# Side-chain edits in a nanobody against Weissella YdaF

The target is the YdaF protein from Weissella, possibly a single domain of it.

Target sequence: MGELKTRLANLTQFESERLVMRHAVETDAADMYELFHDPEVTRWIHVPVPESVAETLEYSIRRYHLADPLGKYVLIEKASGKMIGSIDIRLTEKNASAETGYVLNHDYWGAGYMTEALKAVIRVGFEQLGLHRIESYHAPANAASGRVMQRAGMTYEGRLRDYERLPNGTFVDSNVYSILKTEYDH

The site combines a helical stretch carrying E55, Y59, R63 and Y64, a loop from I45 to E51, strands bearing D88, R90 and E99, and a turn around P167. The binder is a nanobody of 121 residues, numbered sequentially along its chain rather than by an antibody scheme.

Starting binder: QVQLVESGGGSVQAGGSLRLSCAASGYTDRIPLMAWFRQAPGKGDERVAVIRLFSGSTNYADSVKGRFTISQDNAKNTVYLQMNSLKPEDTALYYCASYTYRSPSSLYANWGQGTQVTVSS

This is the structural model for those sequences.
Amino acid sequence: MGELKTRLANLTQFESERLVMRHAVETDAADMYELFHDPEVTRWIHVPVPESVAETLEYSIRRYHLADPLGKYVLIEKASGKMIGSIDIRLTEKNASAETGYVLNHDYWGAGYMTEALKAVIRVGFEQLGLHRIESYHAPANAASGRVMQRAGMTYEGRLRDYERLPNGTFVDSNVYSILKTEYDH
Amino acid sequence: QVQLVESGGGSVQAGGSLRLSCAASGYTDRIPLMAWFRQAPGKGDERVAVIRLFSGSTNYADSVKGRFTISQDNAKNTVYLQMNSLKPEDTALYYCASYTYRSPSSLYANWGQGTQVTVSS
């Protein structure tokens, strides 16, 4: 196991002012279902809307989070203990880089939670993991996601044409943002 | 890595039937969704059928509704497409898809290479 992968495996929990980022547990299934069952959330993501808490438990929790927890975190609001979102760190070890993606419960939009979580990932990625570069992608029409990346200090790099093929077979563009260790240090 | 292998294609006269299979292997984080697509000569891709693996719920394109049936055998990690009342316009390369998480908000698509279906008049 490479040194970066080992450090990420040891990063089982980290925090921000209002959030705990931890690995998922089975009792998160109801909050996870609430998150993904909301049409306002699913409009901007490519994960199919779950039909039940049981489906969410089997596929999102057991087969995705628990089967391979490396770099996968849920967002726990400290004030309530509620799981309100998810954020991840996916390594490209040979480049000392990572991609991050995220989702937030619709009821918690507009209060800076996603920017706070993304800043926490950037901090641990540079300070604890030793990454050189962190990147994230968003649909061009999802301007709010782009603003989260800008507020977290990331730099817009461009629009990638037909970068993703959606579950319905259509091809879509992605905007890419990134931040370098040298930018973070200054 | 998910690998998908389609089989069951071939030639058939209009009004006939074929049954396609898509066997999936080598995955641990698949989401609960598989689909059949087709690509006819000179046309874009069309998603013809979708199945939700947990519930068995299905959805079909209007062009095939009532004629095609998607089903699953979870013990074999296989989905099927039963195609009845075939028409010449159903001639296409048929391929299946499965999906795995790329991030909390997006998926990797895993595509099979496809199996040819030719319907003669």
């Amino acid at each position: 196991m490479g040194e970066l992968k080992t450090r990420l495996a040891n990063l089982t929990q980290f925090e921000s002012e209002r959030l705990v980022m931890r690995h998922a547990v089975e009792t998160d299934a109801a909050d996870m279902y609430e998150l993904f069952h909301d049409p306002e959330v699913t409009r901007w993501i490519h994960v199919p809307v779950p039909e039940s808490v049981a489906e969410t438990l089997e596929y999102s929790i057991r087969r995705y989070h628990l089967a391979d927890p490396l770099g996968k975190y849920v967002l726990i609001e400290k004030a309530s203990g509620k799981m309100i979102g998810s954020i991840d760190i996916r390594l490209t070890e040979k480049n000392a880089s990572a991609e991050t993606g995220y989702v937030l419960n619709h009821d918690y939009w507009g209060a800076g939670y996603m920017t706070e979580a993304l800043k926490a990932v950037i901090r641990v990625g540079f300070e604890q993991l030793g990454l050189h570069r962190i990147e994230s992608y968003h649909a061009p029409a999802n301007a709010a996601s782009g603003r989260v990346m800008q507020r977290a200090g990331m730099t817009y790099e461009g629009r990638l044409r037909d970068y993703e093929r959606l579950p319905n077979g259509t091809f879509v563009d992605s905007n890419v943002y990134s931040i370098l260790k040298t930018e973070y240090d200054h | 890595q998910v690998q998908l292998v389609e089989s069951g294609g071939g030639s058939v006269q209009a009004g006939g039937s074929l049954r396609l299979s898509c066997a999936a292997s080598g995955y641990t984080d698949r989401i609960p969704l598989m689909a059949w697509f087709r690509q006819a000569p000179g046309k874009g891709d069309e998603r013809v059928a979708v199945i939700r693996l947990f519930s068995g719920s299905t959805n079909y394109a209007d062009s095939v509704k009532g004629r095609f049936t998607i089903s699953q055998d979870n013990a074999k990690n296989t989905v099927y497409l039963q195609m009845n009342s075939l028409k010449p316009e159903d001639t296409a390369l048929y391929y299946c898809a499965s999906y795995t998480y790329r991030s909390p908000s997006s998926l990797y698509a895993n595509w099979g290479q496809g199996t040819q279906v030719t319907v003669s008049s």

All structures and binding effects here are computed predictions, with no experimental measurements behind them. Every edit is to the binder, and each mutant is made from and compared with the current lead, initially the starting design.

## D29S and Y101G

D29S with Y101G would impair recognition of the target. True? True, recognition is predicted to suffer badly.

The binder's Y101, in CDR3, rests against target V47 and Y64 and hydrogen-bonds to S60. Glycine, with no side chain, only grazes Y64. In CDR1, position 29 has marginal contact with target R63 before and after. Losing the ring is the likelier cause, though the edits are not separated. Neither is kept.

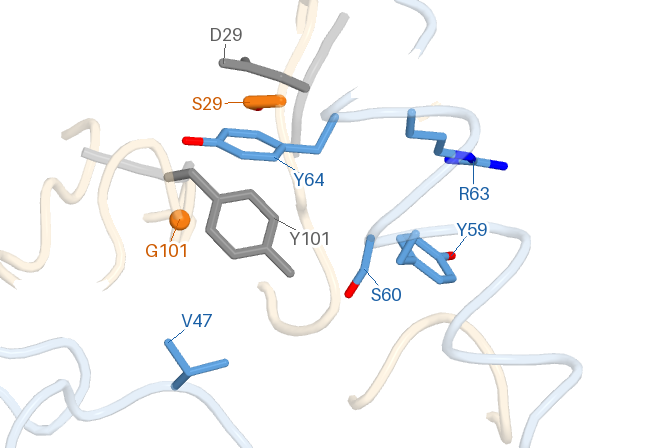
Y101G and D29S near target V47, S60, R63 and Y64, with old side chains gray, new ones orange and target residues blue. These views use one predicted model apiece and draw its polar contacts as dashes; a bond that most other predictions lack is treated as absent in the text.

## F54S

Assuming the F54S mutant were built, would it beat the current lead at binding? Probably not; it is predicted to fall far short.

In CDR2, the binder's F54 lies across target A54, E55, E58 and Y59. Serine forms hydrogen bonds with E55 and Y59 but no longer reaches A54 or E58. Polar bonds seem a poor trade for a broad ring covering this helix, and F54 stays.

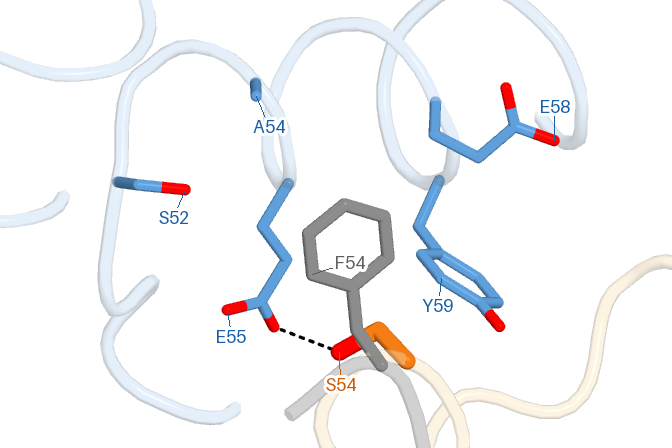
F54S beside target A54, E55, E58 and Y59.

## S103R

Is there any binding benefit from S103R? None. It is predicted to be a major liability.

The binder's S103, in CDR3, only brushes target Y64, D88, R90 and G101. Arginine gains a salt bridge to target E99 and a backbone hydrogen bond to Y64, but presses its positive charge against R90. The neighboring binder R102 also loses its backbone bond to R90. Repulsion and crowding may outweigh the gains, and the edit is dropped.

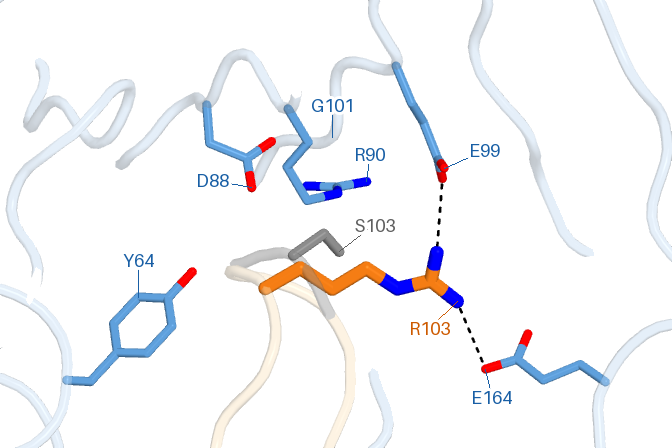
S103R among target Y64, D88, R90 and E99.

## P32L and Y101L

Would the mutant with P32L and Y101L be a stronger or a weaker candidate for binding? Stronger, the prediction suggests.

In CDR1, proline 32 touches target E55 and Y59, whereas leucine touches P48 and Y59, a more hydrophobic setting. Leucine 101 gives up the hydrogen bond to target S60 but fits against V47, S60 and Y64. Binder D29 and R30 also gain hydrogen bonds with target R63. Better nonpolar packing is plausible, although neither edit can be credited alone. Both enter the current lead.

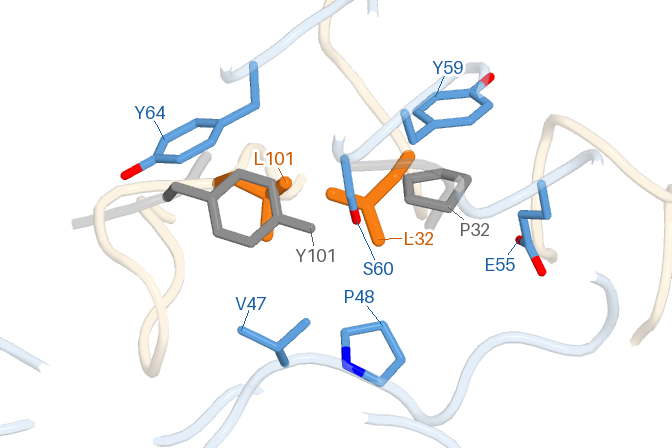
Y101L and P32L with target V47, P48, E55, Y59, S60 and Y64.

## Y99F

How would binding shift if the binder took on Y99F? It would probably not shift, as the two are predicted to be about level.

The binder's Y99, in CDR3, leans on target P167 and hydrogen-bonds to its backbone. Phenylalanine keeps the ring contact but lacks the hydroxyl, so that bond appears dispensable. The current lead retains Y99.

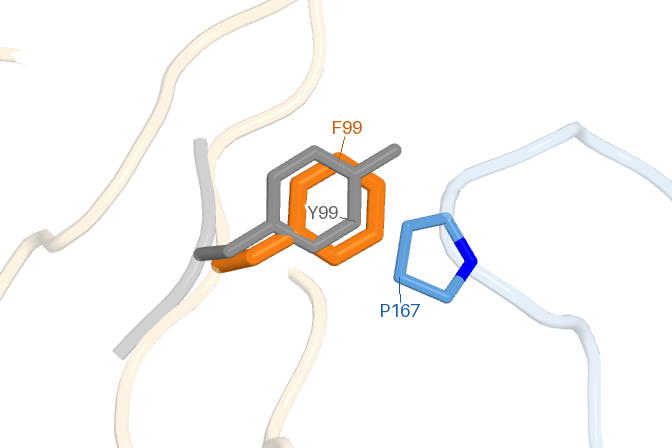
Y99F next to target P167.

## I31Y and P104Y

Do I31Y and P104Y together make the binder bind better? No, it is predicted to bind worse.

The binder's P104, in CDR3, nestles against target strand residues S86 to D88 and G101 to V103. Tyrosine keeps only V103 among these and reaches F36 instead. In CDR1, I31 scarcely meets target Y59, while Y31 makes a backbone hydrogen bond to it. The compact proline may suit the strands better, but either edit could be responsible. Both are discarded.

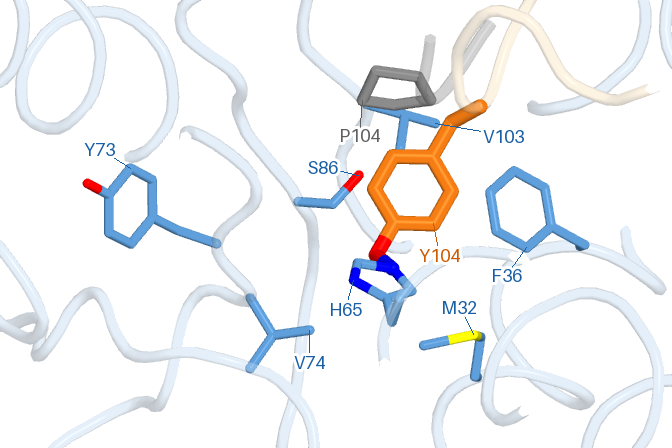
P104Y near target F36, S86 and V103.

## D29E

D29E would impair recognition of the target. True? Not true; predicted recognition stays about steady.

Binder residue 29 makes a backbone hydrogen bond to target R63 as either aspartate or glutamate. A main-chain contact has little obvious use for a longer acidic side chain, which may explain the tie. D29 remains.

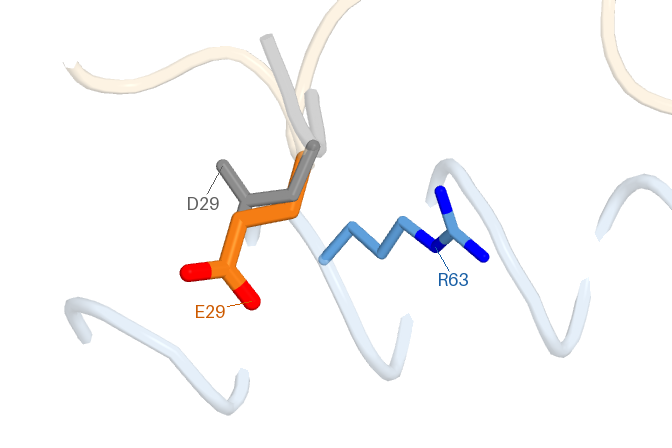
D29E beside target R63.

## L101F

Assuming the L101F mutant were built, would it beat the current lead at binding? Most likely yes, according to the prediction.

Phenylalanine keeps the leucine's contacts with target V47, S60 and Y64 and adds Y59. CDR1 also resettles: binder D29 and R30 release target R63, while I31 and L32 form backbone hydrogen bonds to R63 and Y59, respectively. A nonpolar ring probably fills this tyrosine-lined space more completely. F101 joins the current lead.

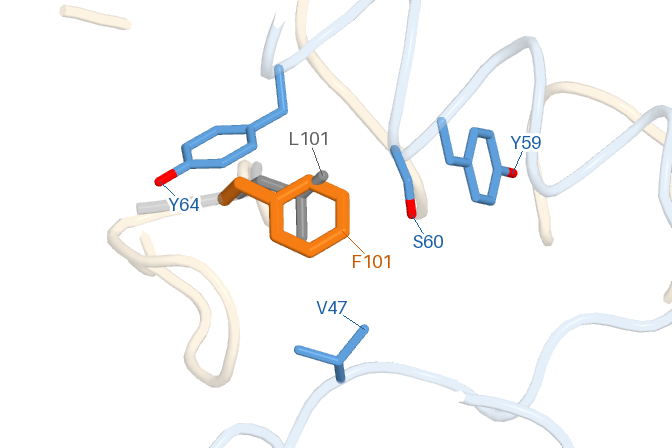
L101F among target V47, Y59, S60 and Y64.

## Y99H

Is there any binding benefit from Y99H? None. The prediction shows a large loss.

Histidine still touches target P167 but loses the hydrogen bond to its backbone. Farther away, binder I31 and L32 lose their backbone bonds to target R63 and Y59. Phenylalanine gives up the P167 bond without harm, so the local contacts do not explain this drop. The edit is set aside.

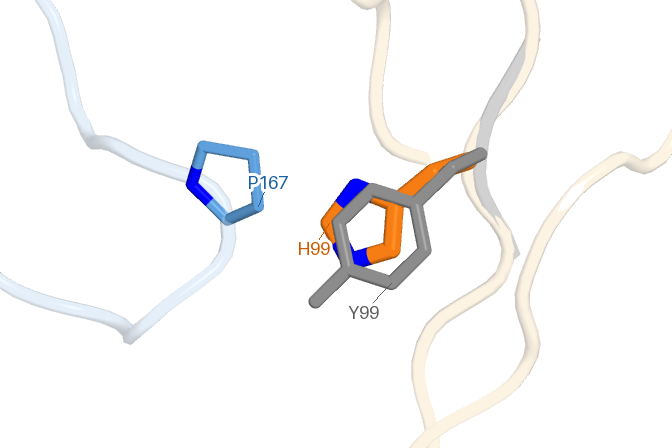
Y99H against target P167.

## L53T

Would the L53T mutant be a stronger or a weaker candidate for binding? Stronger, going by the model.

The binder's L53, in CDR2, meets target Y59 through a backbone hydrogen bond. Threonine preserves it and adds a hydrogen bond to target R63. A small hydroxyl-bearing side chain seems to suit the nearby arginine better than leucine, which offers no polar group. T53 is carried into the current lead.

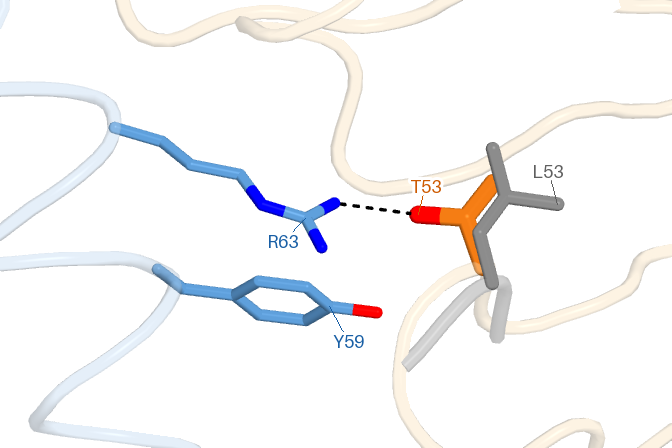
L53T with target Y59 and R63.

## L32A and R102H

How would binding shift if the binder took on L32A and R102H? It would likely weaken, and by a large predicted margin.

Alanine 32 still touches target Y59 but loses leucine's backbone bond to it and the contact with R63. In CDR3, binder R102 forms a salt bridge to target E99 despite lying near the positive R90. Histidine loses that bridge and only skims Y64, D88 and R90. Binder T53 also lets go of R63. Either shortened side chain could account for the loss, and neither is adopted.

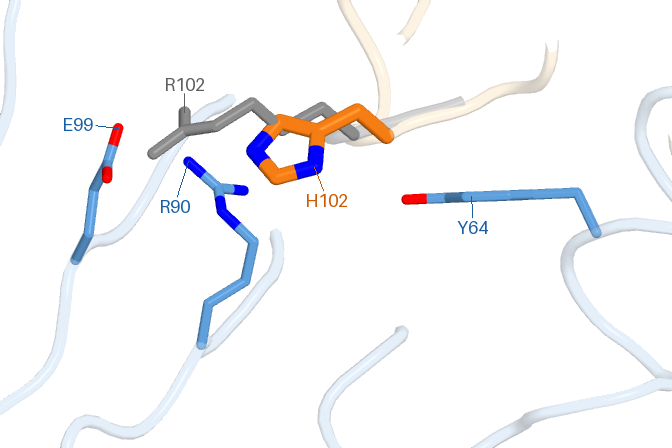
R102H near target Y64, R90 and E99.

## Y99E

Does Y99E make the binder bind better? No, predicted binding stays about the same.

Glutamate remains against target P167 without tyrosine's hydrogen bond. Binder R47 also loses its bond to the P167 backbone, while binder S105 gains contact with target V103. Apparently position 99 needs neither a ring nor a hydroxyl, which leaves the histidine result unexplained. The current lead is unchanged.

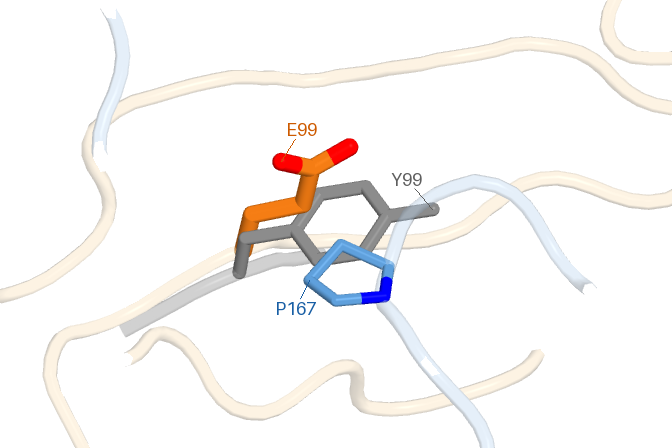
Y99E beside target P167.

## F54K

F54K would impair recognition of the target. True? True, recognition is predicted to decline.

Lysine keeps contact with target E58 and Y59, including the backbone bond to Y59, but loses A54 and E55. It forms no salt bridge despite the nearby glutamates. As with serine, reduced coverage of the helix is the likely cost, so F54 is retained.

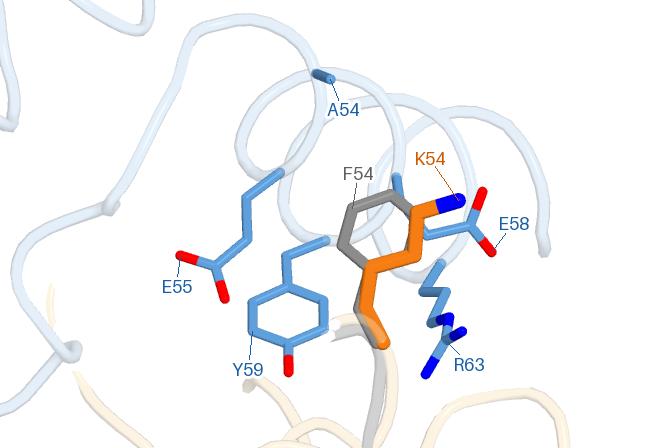
F54K along target A54, E55, E58 and Y59.

## F54Y

Assuming the F54Y mutant were built, would it beat the current lead at binding? Probably not; they are predicted to be about even.

Tyrosine reproduces phenylalanine's contacts with target A54, E55, E58 and Y59, and its hydroxyl adds no new bond. Alongside serine and lysine, this suggests that the aromatic ring is what matters here. The current lead keeps F54.

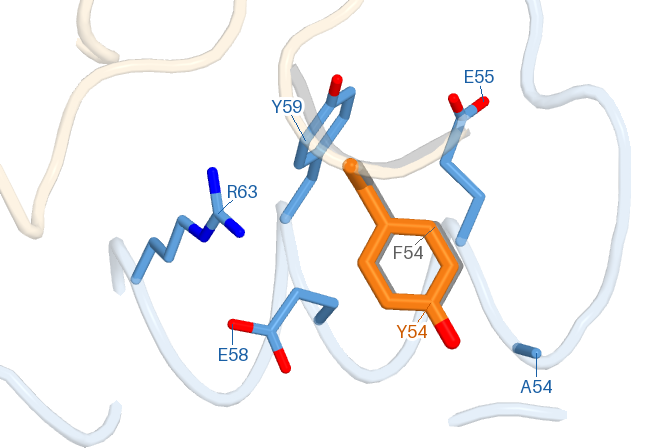
F54Y over target A54, E55, E58 and Y59.

## S103A and P104R

Is there any binding benefit from S103A with P104R? None. The pair is a severe predicted liability.

Alanine 103 turns serine's glancing contact with target R90 into packing and a backbone bond. Arginine 104 abandons proline's place on target S86 to D88, G101 and Y102, forming a salt bridge to E99 close to the positive R90. Binder I31 and L32 lose their backbone bonds to the target helix as well. Lost strand packing and repulsion are plausible causes, though the edits' effects cannot be separated. Neither goes forward.

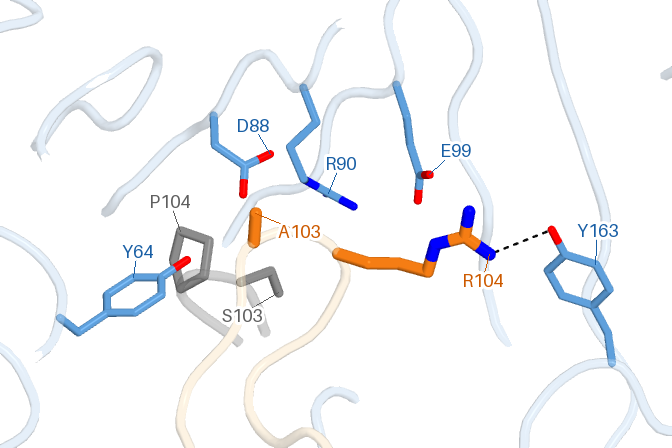
P104R and S103A near target D88, R90 and E99, with the old binder laid onto the new pose.

## T53P

Would the T53P mutant be a stronger or a weaker candidate for binding? Weaker, the model indicates.

Threonine's hydrogen bonds to target Y59 and R63 disappear, and proline makes only faint contact with Y59. Binder L32 also loses its backbone bond to Y59 and its contact with R63. Proline has neither a hydroxyl nor a backbone NH, which probably makes it a poor fit for this polar network. T53 stays.

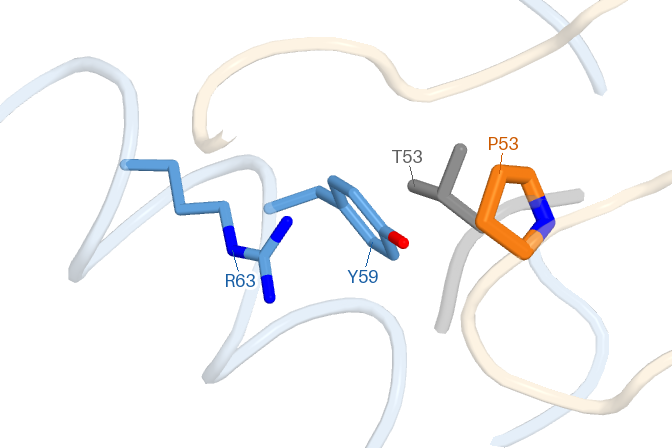
T53P beside target Y59 and R63.

## S103R with L32, T53 and F101 in place

How would binding shift if the current lead took on S103R? It would likely weaken, though the predicted drop is smaller than in the starting design.

Where serine sits lightly by target Y64, D88 and R90, arginine again bridges to E99 while approaching the like charge of R90. Binder P104 now loses target S86, I87 and D88 and gains Y64. The salt bridge apparently cannot repay the repulsion and disturbed packing, and S103 is kept.

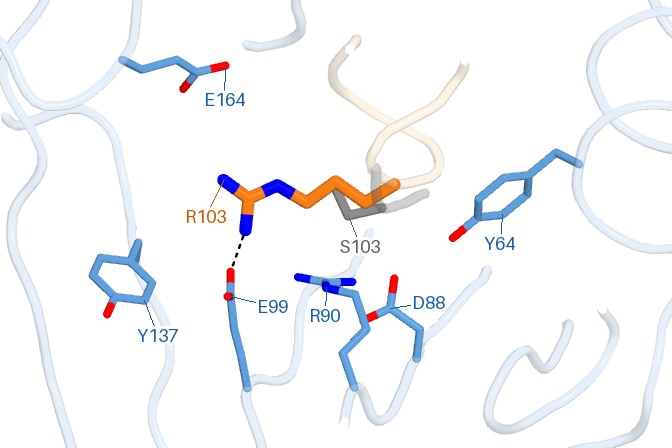
S103R near target Y64, D88, R90 and E99.

## The resulting design

The best design overall is the L53T mutant, which differs from the start by P32L, L53T and Y101F. It is predicted to bind far better than the starting design, with a confidently modelled interface.

Final binder: QVQLVESGGGSVQAGGSLRLSCAASGYTDRILLMAWFRQAPGKGDERVAVIRTFSGSTNYADSVKGRFTISQDNAKNTVYLQMNSLKPEDTALYYCASYTFRSPSSLYANWGQGTQVTVSS

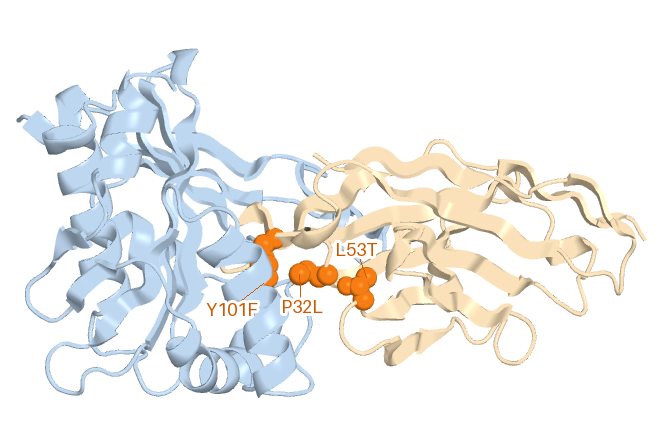
The whole final complex, with the target pale blue, the binder pale orange and side chains that differ from the start as orange spheres.

## What this target wants from a binder

The predictions favor close packing around target Y59. Binder position 54 does best with an aromatic ring, phenylalanine or tyrosine, across the helix. Position 101 favors phenylalanine over leucine among target V47, Y59, S60 and Y64. Position 53 favors threonine, which hydrogen-bonds to target R63. Leucine at 32 fits against Y59 and R63, though it is never tested alone.

Near the target's strands, the models support a small serine at binder position 103. They also lean toward keeping R102, paired with target E99, and the compact P104, although these are changed only alongside other edits. Binder R52's salt bridges to target E51 and E55, S105's bonds to H46 and Y102, and the framework contacts from R165 to G169 are part of the interface but go untested.

Binder position 29 accepts either acidic residue, and position 99 accepts tyrosine, phenylalanine or glutamate. The predictions disfavor histidine at 99, proline at 53, serine or lysine at 54, and an extra arginine beside target R90, even when it gains a salt bridge.